Q: What surface does this nanobody cover on its target, a bacterial haloacid dehalogenase?

The target sequence is: MSWDQTINQLKSEMDAKHAAREDALKAARSLIQTCSKCIKTIHRNNFAEAQNLLNQAYEQAAEARIQVNEHPEIEYAGYLQDAEKELVEAAGCLALAQNQPLPTYQDLNVNATSYLNGMGECASEMRRFVLDQMRAGNLPEAERLLYHMEEIYDDLTTFDYPDGLTGGLRRTCDALRAVIERTRADLTLTKIQHDLITELKNAKKA

The starting nanobody is: DVQLQESGGGLVQAGGSLRLSCAASGSISDFNILGWWRQAPGKEREFVARILISGSIALADSVKGRFTISIDSAENTLALQMNRLKPEDTAVYYCFAFGDRAYWGQGTQVTVSS

Computed backbone of the complex, before any changes:
């Protein structure tokens, strides 16, 4: 085999790897965009459309995983993990907004690291739903959502492993704790104001 | 490569019932997500019902209380029991399966006459 033949073979191999990497990145970016749109749609209470978007996200996740399976050298690149994290967040948000059980990591066909961090971000996203419920005067639903945020936080903090293994779960949990503290403070103030208004109304009747 | 085939569609009067089945060339229990979507003429495909591998079920609000989704492990099929059918349920019904890949069936026509 000549040097020129060797070089041409190596270029052909590198071209194939480059193409697979670019296809996987494109699929991952599309998945992230679909999941973002799904979360926005959940916030608009359009759960039927959110389920359609989540189904599209499943198709995009399957496409991205095919590229990884065909080229194992890119299997654990961060691009797939980031995209799967967004899928977990979107699926979790859709379940919690409808008071349904959270999907498992097997349901979503994602790895443990993506699942744990995705659920942390799902819990952080619940603050917006809590604020919406408080604004609507639905304090029982706001309390339910905050309870789930706190429950997820408590469970995630039990994963005491190195950051390289957990994909930065400690940072995810620190961010979530801050979101919970702010959300709890907002709900406490809203309850106090509601109780005061009730007492003022009762005093006017008396 | 998995193939999905729907059956059980047809013409039914309003208030009637139909049972759709979806057969897979592979094991139906291997899929992470199984479900039914439908498409009415001139409309986009819409969610009807799905089962997760964990057993969790979701149904669209428009079919809750009327439709039931289930897996028949003995027959290796996904089923959709449709009761108290309405003209608005008229559509092509598609079976969906998600695992290593996403698969759609060819569809089966359901027509509900008034």
């Amino acid at each position: 085999m000549s040097w020129d033949q060797t070089i041409n073979q190596l270029k052909s191999e590198m071209d194939a790897k480059h193409a697979a990497r670019e296809d996987a990145l494109k699929a991952a970016r599309s998945l992230i965009q679909t999941c973002s749109k799904c979360i926005k749609t959940i916030h608009r209470n359009n759960f039927a459309e959110a389920q359609n978007l989540l189904n599209q996200a499943y198709e995009q996740a399957a496409e991205a995983r095919i590229q990884v399976n065909e080229h194992p050298e890119i299997e654990y690149a961060g691009y797939l993990q980031d995209a799967e994290k967004e899928l977990v967040e979107a699926a979790g948000c859709l379940a919690l907004a409808q008071n349904q059980p959270l999907p498992t990591y097997q349901d979503l066909n994602v790895n443990a690291t993506s699942y744990l961090n995705g659920m942390g971000e799902c819990a952080s996203e619940m603050r917006r739903f809590v604020l919406d419920q408080m604004r609507a005067g639905n304090l029982p639903e706001a309390e339910r959502l905050l309870y789930h945020m706190e429950e997820i936080y408590d469970d995630l903090t039990t994963f005491d492993y190195p950051d390289g293994l957990t994909g930065g779960l400690r940072r995810t949990c620190d961010a979530l704790r801050a979101v919970i503290e702010r959300t709890r403070a907002d709900l406490t103030l809203t309850k106090i104001q509601h109780d005061l208004i009730t007492e003022l109304k009762n005093a006017k009747k008396a | 490569d998995v193939q999905l085939q729907e059956s059980g569609g047809g013409l039914v009067q309003a208030g009637g019932s139909l049972r759709l089945s979806c057969a897979a060339s592979g094991s139906i229990s291997d899929f992470n997500i199984l479900g039914w979507w439908r498409q009415a003429p001139g409309k986009e495909r819409e969610f009807v019902a799905r089962i997760l591998i964990s057993g969790s079920i979701a149904l669209a609000d428009s079919v809750k209380g009327r439709f039931t989704i289930s897996i028949d492990s003995a027959e290796n099929t996904l089923a959709l029991q449709m009761n108290r059918l309405k003209p608005e349920d008229t559509a092509v019904y598609y079976c969906f399966a998600f695992g290593d890949r996403a698969y759609w069936g060819q569809g089966t026509q359901v027509t509900v006459s008034s």

A: It covers one face of a helix, from target Gln51 to Ile66, and a neighboring stretch of loop and short helix around Pro103 to Asn109. The nanobody's framework meets the long helix, CDR2 meets the other stretch, and CDR1 and CDR3 reach both. Numbering is sequential along each chain, with no antibody scheme. All structures and binding changes here come from computation, not from lab measurement.

Q: Call the best design so far the reference. How does Ile33→Thr + Asp100→Glu in the nanobody compare with it?

A: This mutant is far less likely to bind, by the model. In CDR1, threonine rests against target Tyr58 as isoleucine does, while CDR3 position 100 only grazes the target with either acid. A smaller, more polar side chain may cover the tyrosine ring poorly, but the contacts change too little to explain the drop.

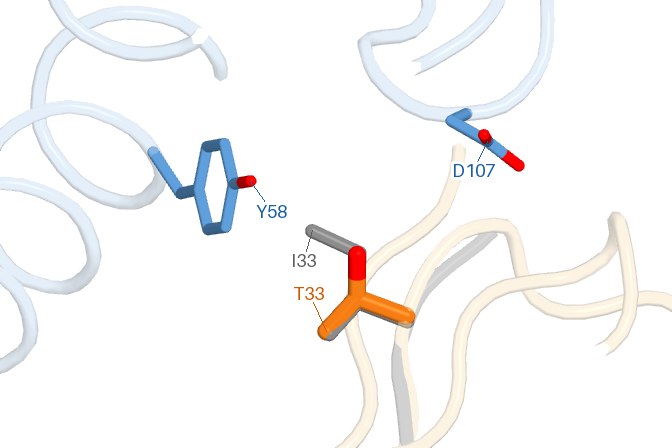
Ile33→Thr near target Tyr58 and Asp107, with the old side chain gray, the new one orange and target residues blue. Throughout, dashed lines are the polar contacts of just the one model drawn; the discussion ignores those that don't recur across predictions.

Q: What about Ser54→Asn + Phe96→Tyr?

A: It underperforms badly in silico. In the reference, Ser54 in CDR2 hydrogen-bonds to target Asp107 through both backbone and side chain, and Phe96 in CDR3 lies against target Asn55. Either larger replacement might crowd its site, though the mutant has no reliable placement to show this.

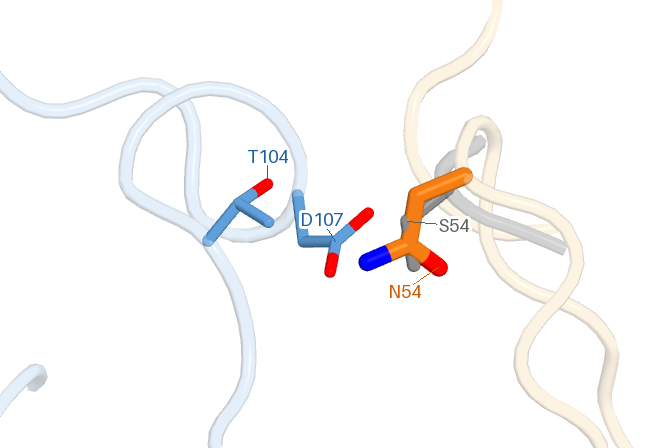
Ser54→Asn overlaid on the reference pose, near target Thr104 and Asp107.

Q: And Asn32→Leu alone?

A: That is predicted to be very harmful. Asn32 in CDR1 hydrogen-bonds to the backbone of target Gln106 and touches Asn109. Leucine is similar in size but has no amide to make that bond, a plausible cause, although its own contacts are uncertain.

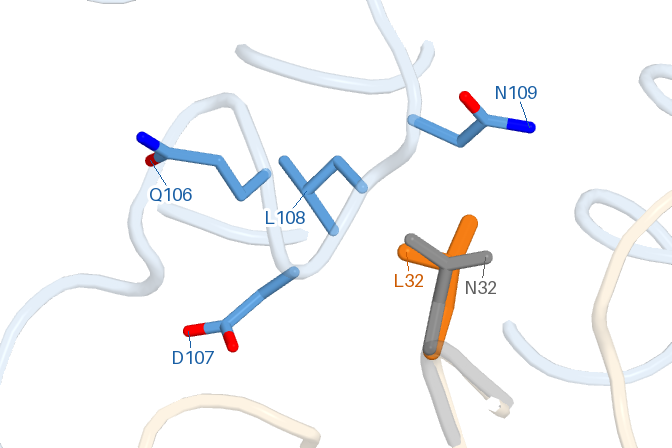
Asn32→Leu overlaid on the reference pose, beside target Gln106 through Asn109.

Q: How does Asn32→Asp + Arg50→Lys fare?

A: Predicted binding is sharply diminished, and the model cannot settle on a complex. Aspartate keeps asparagine's shape but cannot donate a hydrogen bond, which the backbone of target Gln106 may need, and it would add negative charge near target Asp107. Arg50 in CDR2 only brushes target Gln51, but could share the blame.

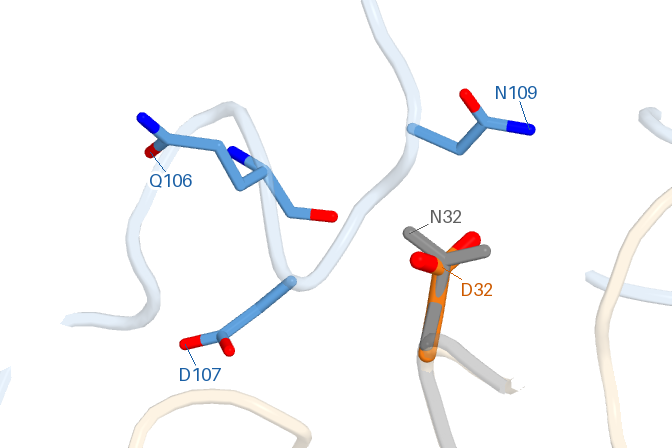
Asn32→Asp on the reference pose, near target Gln106, Asp107 and Asn109.

Q: What happens with Arg50→Ile + Phe98→His?

A: The model rates it much less likely to bind. Phe98 in CDR3 bridges the site, contacting target Tyr58 and Ala62 on the helix and Asn109 in the loop. The smaller, more polar histidine may fill that space poorly, but the mutant's geometry is uncertain and the two mutations cannot be separated.

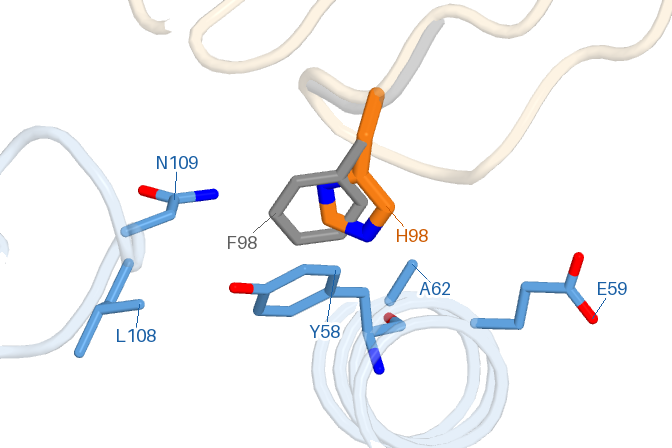
Phe98→His on the reference pose, among target Tyr58, Ala62 and Asn109.

Q: And Asn32→Lys + Ile57→Trp?

A: This pair is predicted to be severely harmful, with no dependable arrangement of the chains. Lysine may be too long to reproduce the bond to target Gln106. Tryptophan also adds bulk in CDR2, where Ile57 hardly reaches target Gln100.

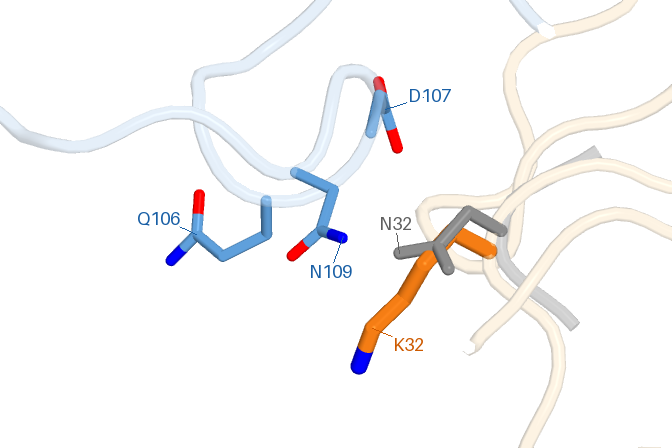
Asn32→Lys near target Gln106, Asp107 and Asn109.

Q: What does Asp100→Gly do?

A: It is predicted to boost binding, and becomes the reference. Both residues make only glancing contact around target Ala62, and the nanobody's Gly99 even loses its backbone hydrogen bond to target Asn109. The contacts do not explain the gain; glycine may let CDR3 relax in this particular sequence.

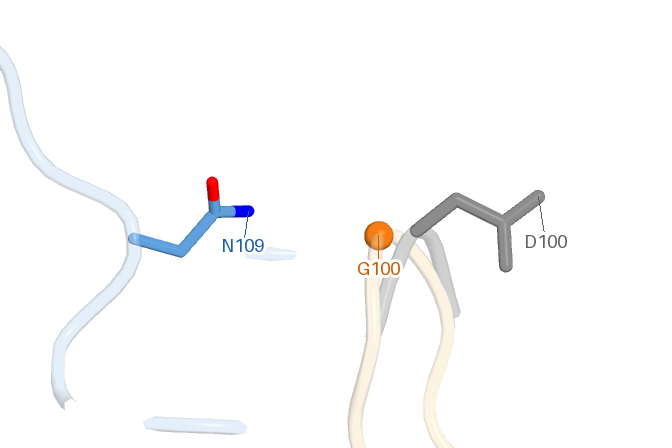
Asp100→Gly beside target Asn109.

Q: How about Asn32→Phe + Phe98→Asp?

A: In silico, it falls far below the new reference. It removes the amide that bonds to target Gln106 and swaps the ring against target Tyr58 and Ala62 for a short, charged group. Either could be costly, though the new contacts cannot be read with confidence.

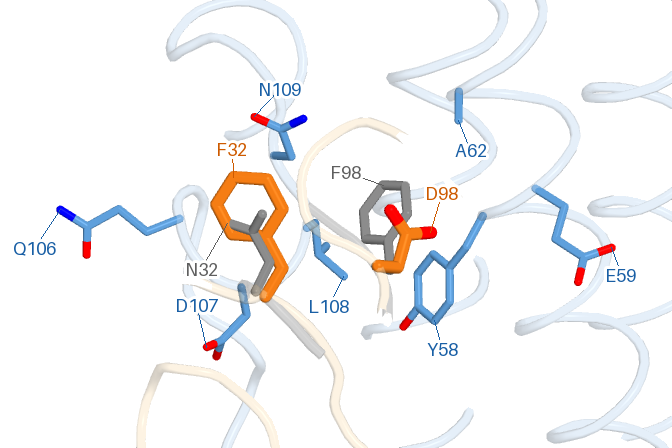
Asn32→Phe + Phe98→Asp on the reference pose, near target Tyr58, Ala62, Gln106 and Asn109.

Q: And Leu52→Pro + Phe98→Glu?

A: Binding is predicted to diminish greatly, and the docking is unresolved. Leu52 in CDR2 leans on target Asp107, and proline could distort that loop. Glutamate at 98 would bring charge to a largely nonpolar spot near target Glu59, probably a poor match.

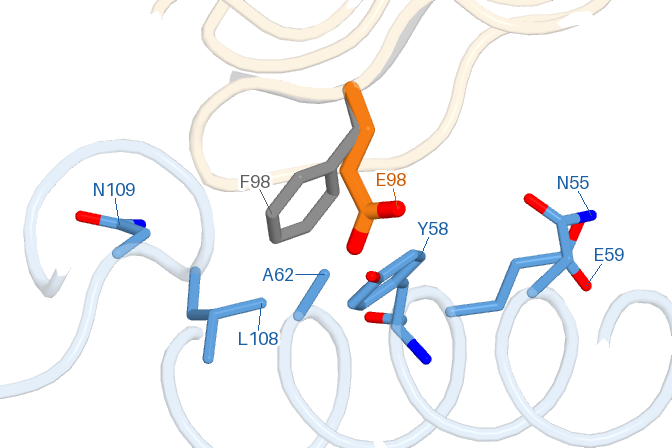
Phe98→Glu on the reference pose, among target Tyr58, Glu59, Ala62 and Asn109.

Q: What comes of Asn32→Leu + Arg50→Thr?

A: It underperforms by a wide margin in silico, leaving no trustworthy pose. Arg50 merely skims target Gln51 and Gln100, whereas Asn32 bonds to the target backbone. Leucine at 32 is already very unfavorable alone in the starting design, so it may suffice to explain this.

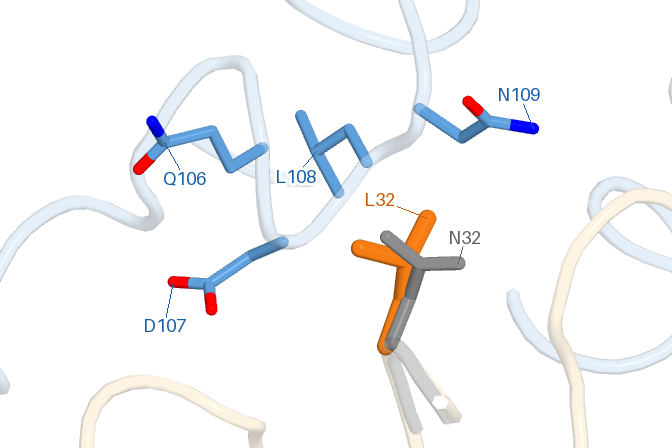
Asn32→Leu superimposed on the reference pose, with target Gln106 through Asn109.

Q: What about Ile33→Leu + Leu52→Phe?

A: The pair is predicted to be helpful, and both mutations carry forward. Leu33 keeps the contact with target Tyr58, while Phe52 spreads beyond target Asp107 to Pro103 and Leu108. Elsewhere in the nanobody, Phe98 now reaches target Leu108 and Gly99 regains its bond to Asn109, though Ile53 loses its backbone bond to Asp107. Broader nonpolar contact is a likely reason, but neither mutation is tested alone.

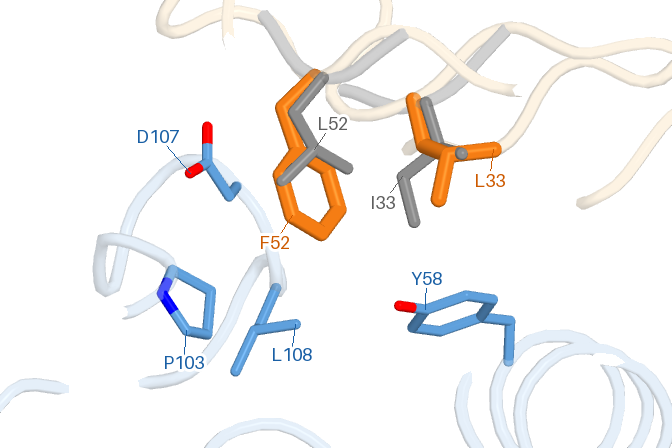
Ile33→Leu + Leu52→Phe with target Tyr58, Pro103, Asp107 and Leu108.

Q: How does Ser54→Asp do?

A: By the model, it is much less likely to bind. Serine's hydroxyl hydrogen-bonds to target Asp107, and aspartate would set one negative charge against another. Repulsion is a reasonable inference, although the mutant cannot be placed reliably.

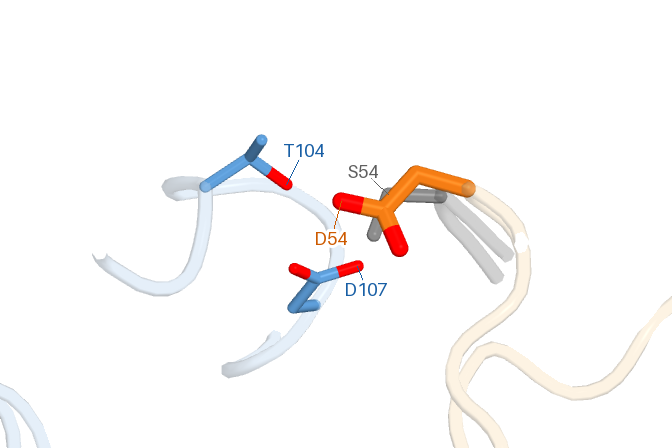
Ser54→Asp on the reference pose, near target Thr104 and Asp107.

Q: And Leu33→Ile + Ile53→Lys?

A: Together they are predicted to be very harmful. Ile33 still meets target Tyr58. In CDR2, Lys53 makes a backbone bond to target Asp107 but gives up isoleucine's contact with Gln106. CDR3 also loses contacts with target Glu59 and Leu108 and a bond to Asn109, suggesting a looser fit across the site.

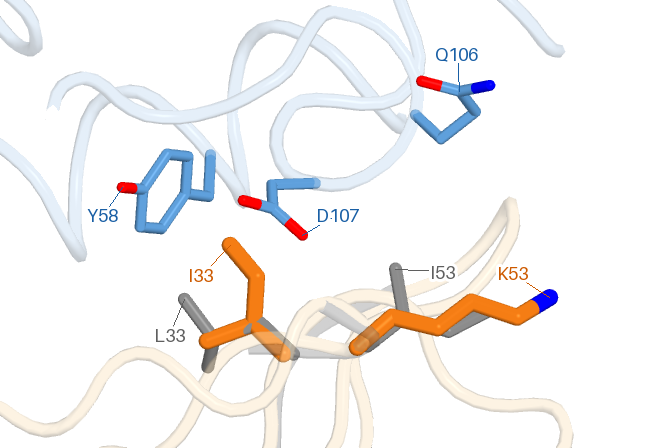
Leu33→Ile + Ile53→Lys with target Tyr58, Gln106 and Asp107.

Q: What happens with Phe98→Tyr + Gly100→Asp?

A: It outperforms the reference in silico and replaces it. Tyr98 keeps all the ring's contacts and adds a hydrogen bond to the backbone of target Leu108. The restored Asp100 now hydrogen-bonds to target Asn109, which glycine only grazes. Since removing this aspartate helps in the starting design, its value may depend on its neighbors, or Tyr98 may outweigh its cost.

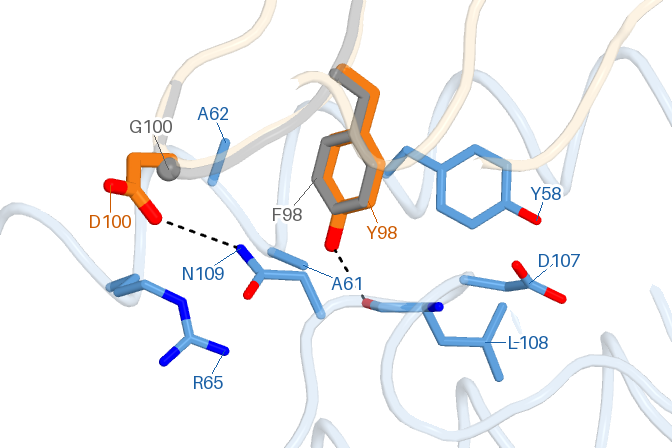
Phe98→Tyr + Gly100→Asp among target Tyr58, Ala62, Leu108 and Asn109.

Q: What does Ser54→Arg do?

A: It is predicted to diminish binding. Both hydrogen bonds to target Asp107 disappear, leaving only faint contact, and the nanobody's Ile53 comes away from target Gln106. Despite its complementary charge, arginine seems too large for this position.

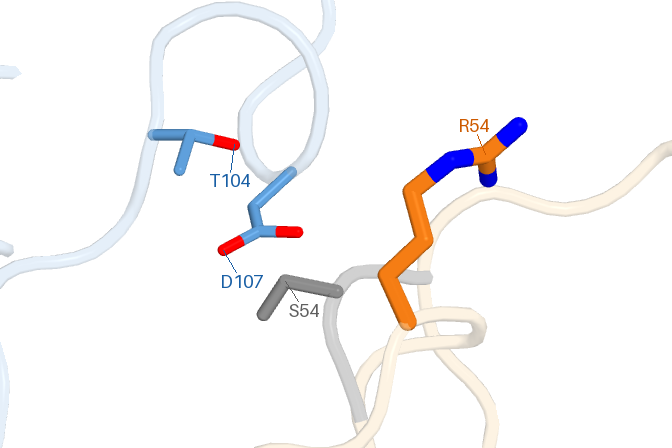
Ser54→Arg near target Thr104 and Asp107.

Q: And Phe96→Glu?

A: This mutant underperforms heavily in silico. Phenylalanine lies against target Asn55 and Glu59; glutamate gains a hydrogen bond to Asn55 but sits close to the like charge of Glu59. Framework Trp37 and Phe47 also lose their bonds to target Asn52, so repulsion and lost packing may unsettle the wider interface.

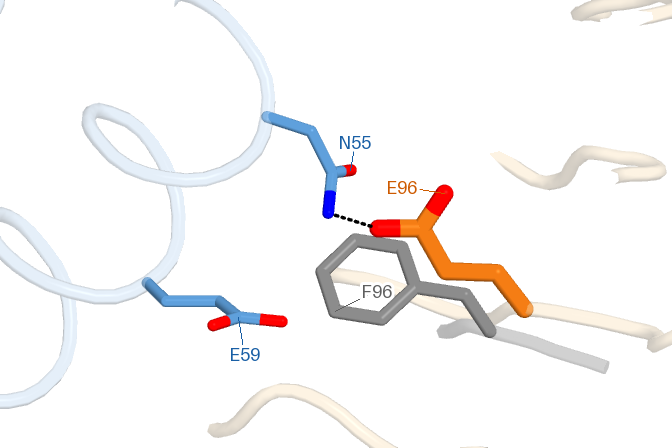
Phe96→Glu beside target Asn55 and Glu59.

Q: Which design comes out best overall?

A: The one carrying Ile33→Leu + Leu52→Phe + Phe98→Tyr, with position 100 back at aspartate. It is far more likely to bind than the starting design, by the model, and its interface is predicted with confidence.

Its sequence is: DVQLQESGGGLVQAGGSLRLSCAASGSISDFNLLGWWRQAPGKEREFVARIFISGSIALADSVKGRFTISIDSAENTLALQMNRLKPEDTAVYYCFAYGDRAYWGQGTQVTVSS

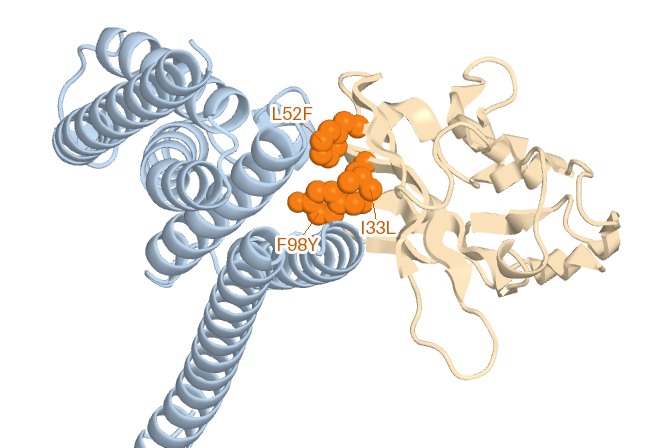
The whole final complex, with the target pale blue, the nanobody pale orange and side chains that differ from the start as orange spheres.

Q: So what does this target want from a binder?

A: Along the long helix, the predictions favor aromatic and nonpolar side chains: framework Trp37, Phe47 and Trp104, Phe96 over target Asn55 and Glu59, and Leu33 against target Tyr58. An aromatic ring at binder position 98 spans both halves of the site, with tyrosine also bonding to the target backbone.

On the neighboring stretch, they favor Phe52 and Ile53 for packing, and short polar side chains for hydrogen bonds: Asn32 to target Gln106, Ser54 to target Asp107 and, alongside Tyr98, Asp100 to target Asn109. They disfavor replacing Asn32, enlarging Ser54, or placing acids at binder positions 54, 96 and probably 98, near the target's Asp107 and Glu59. The evidence is clearest at 32, 54 and 96, where single mutations isolate the effect.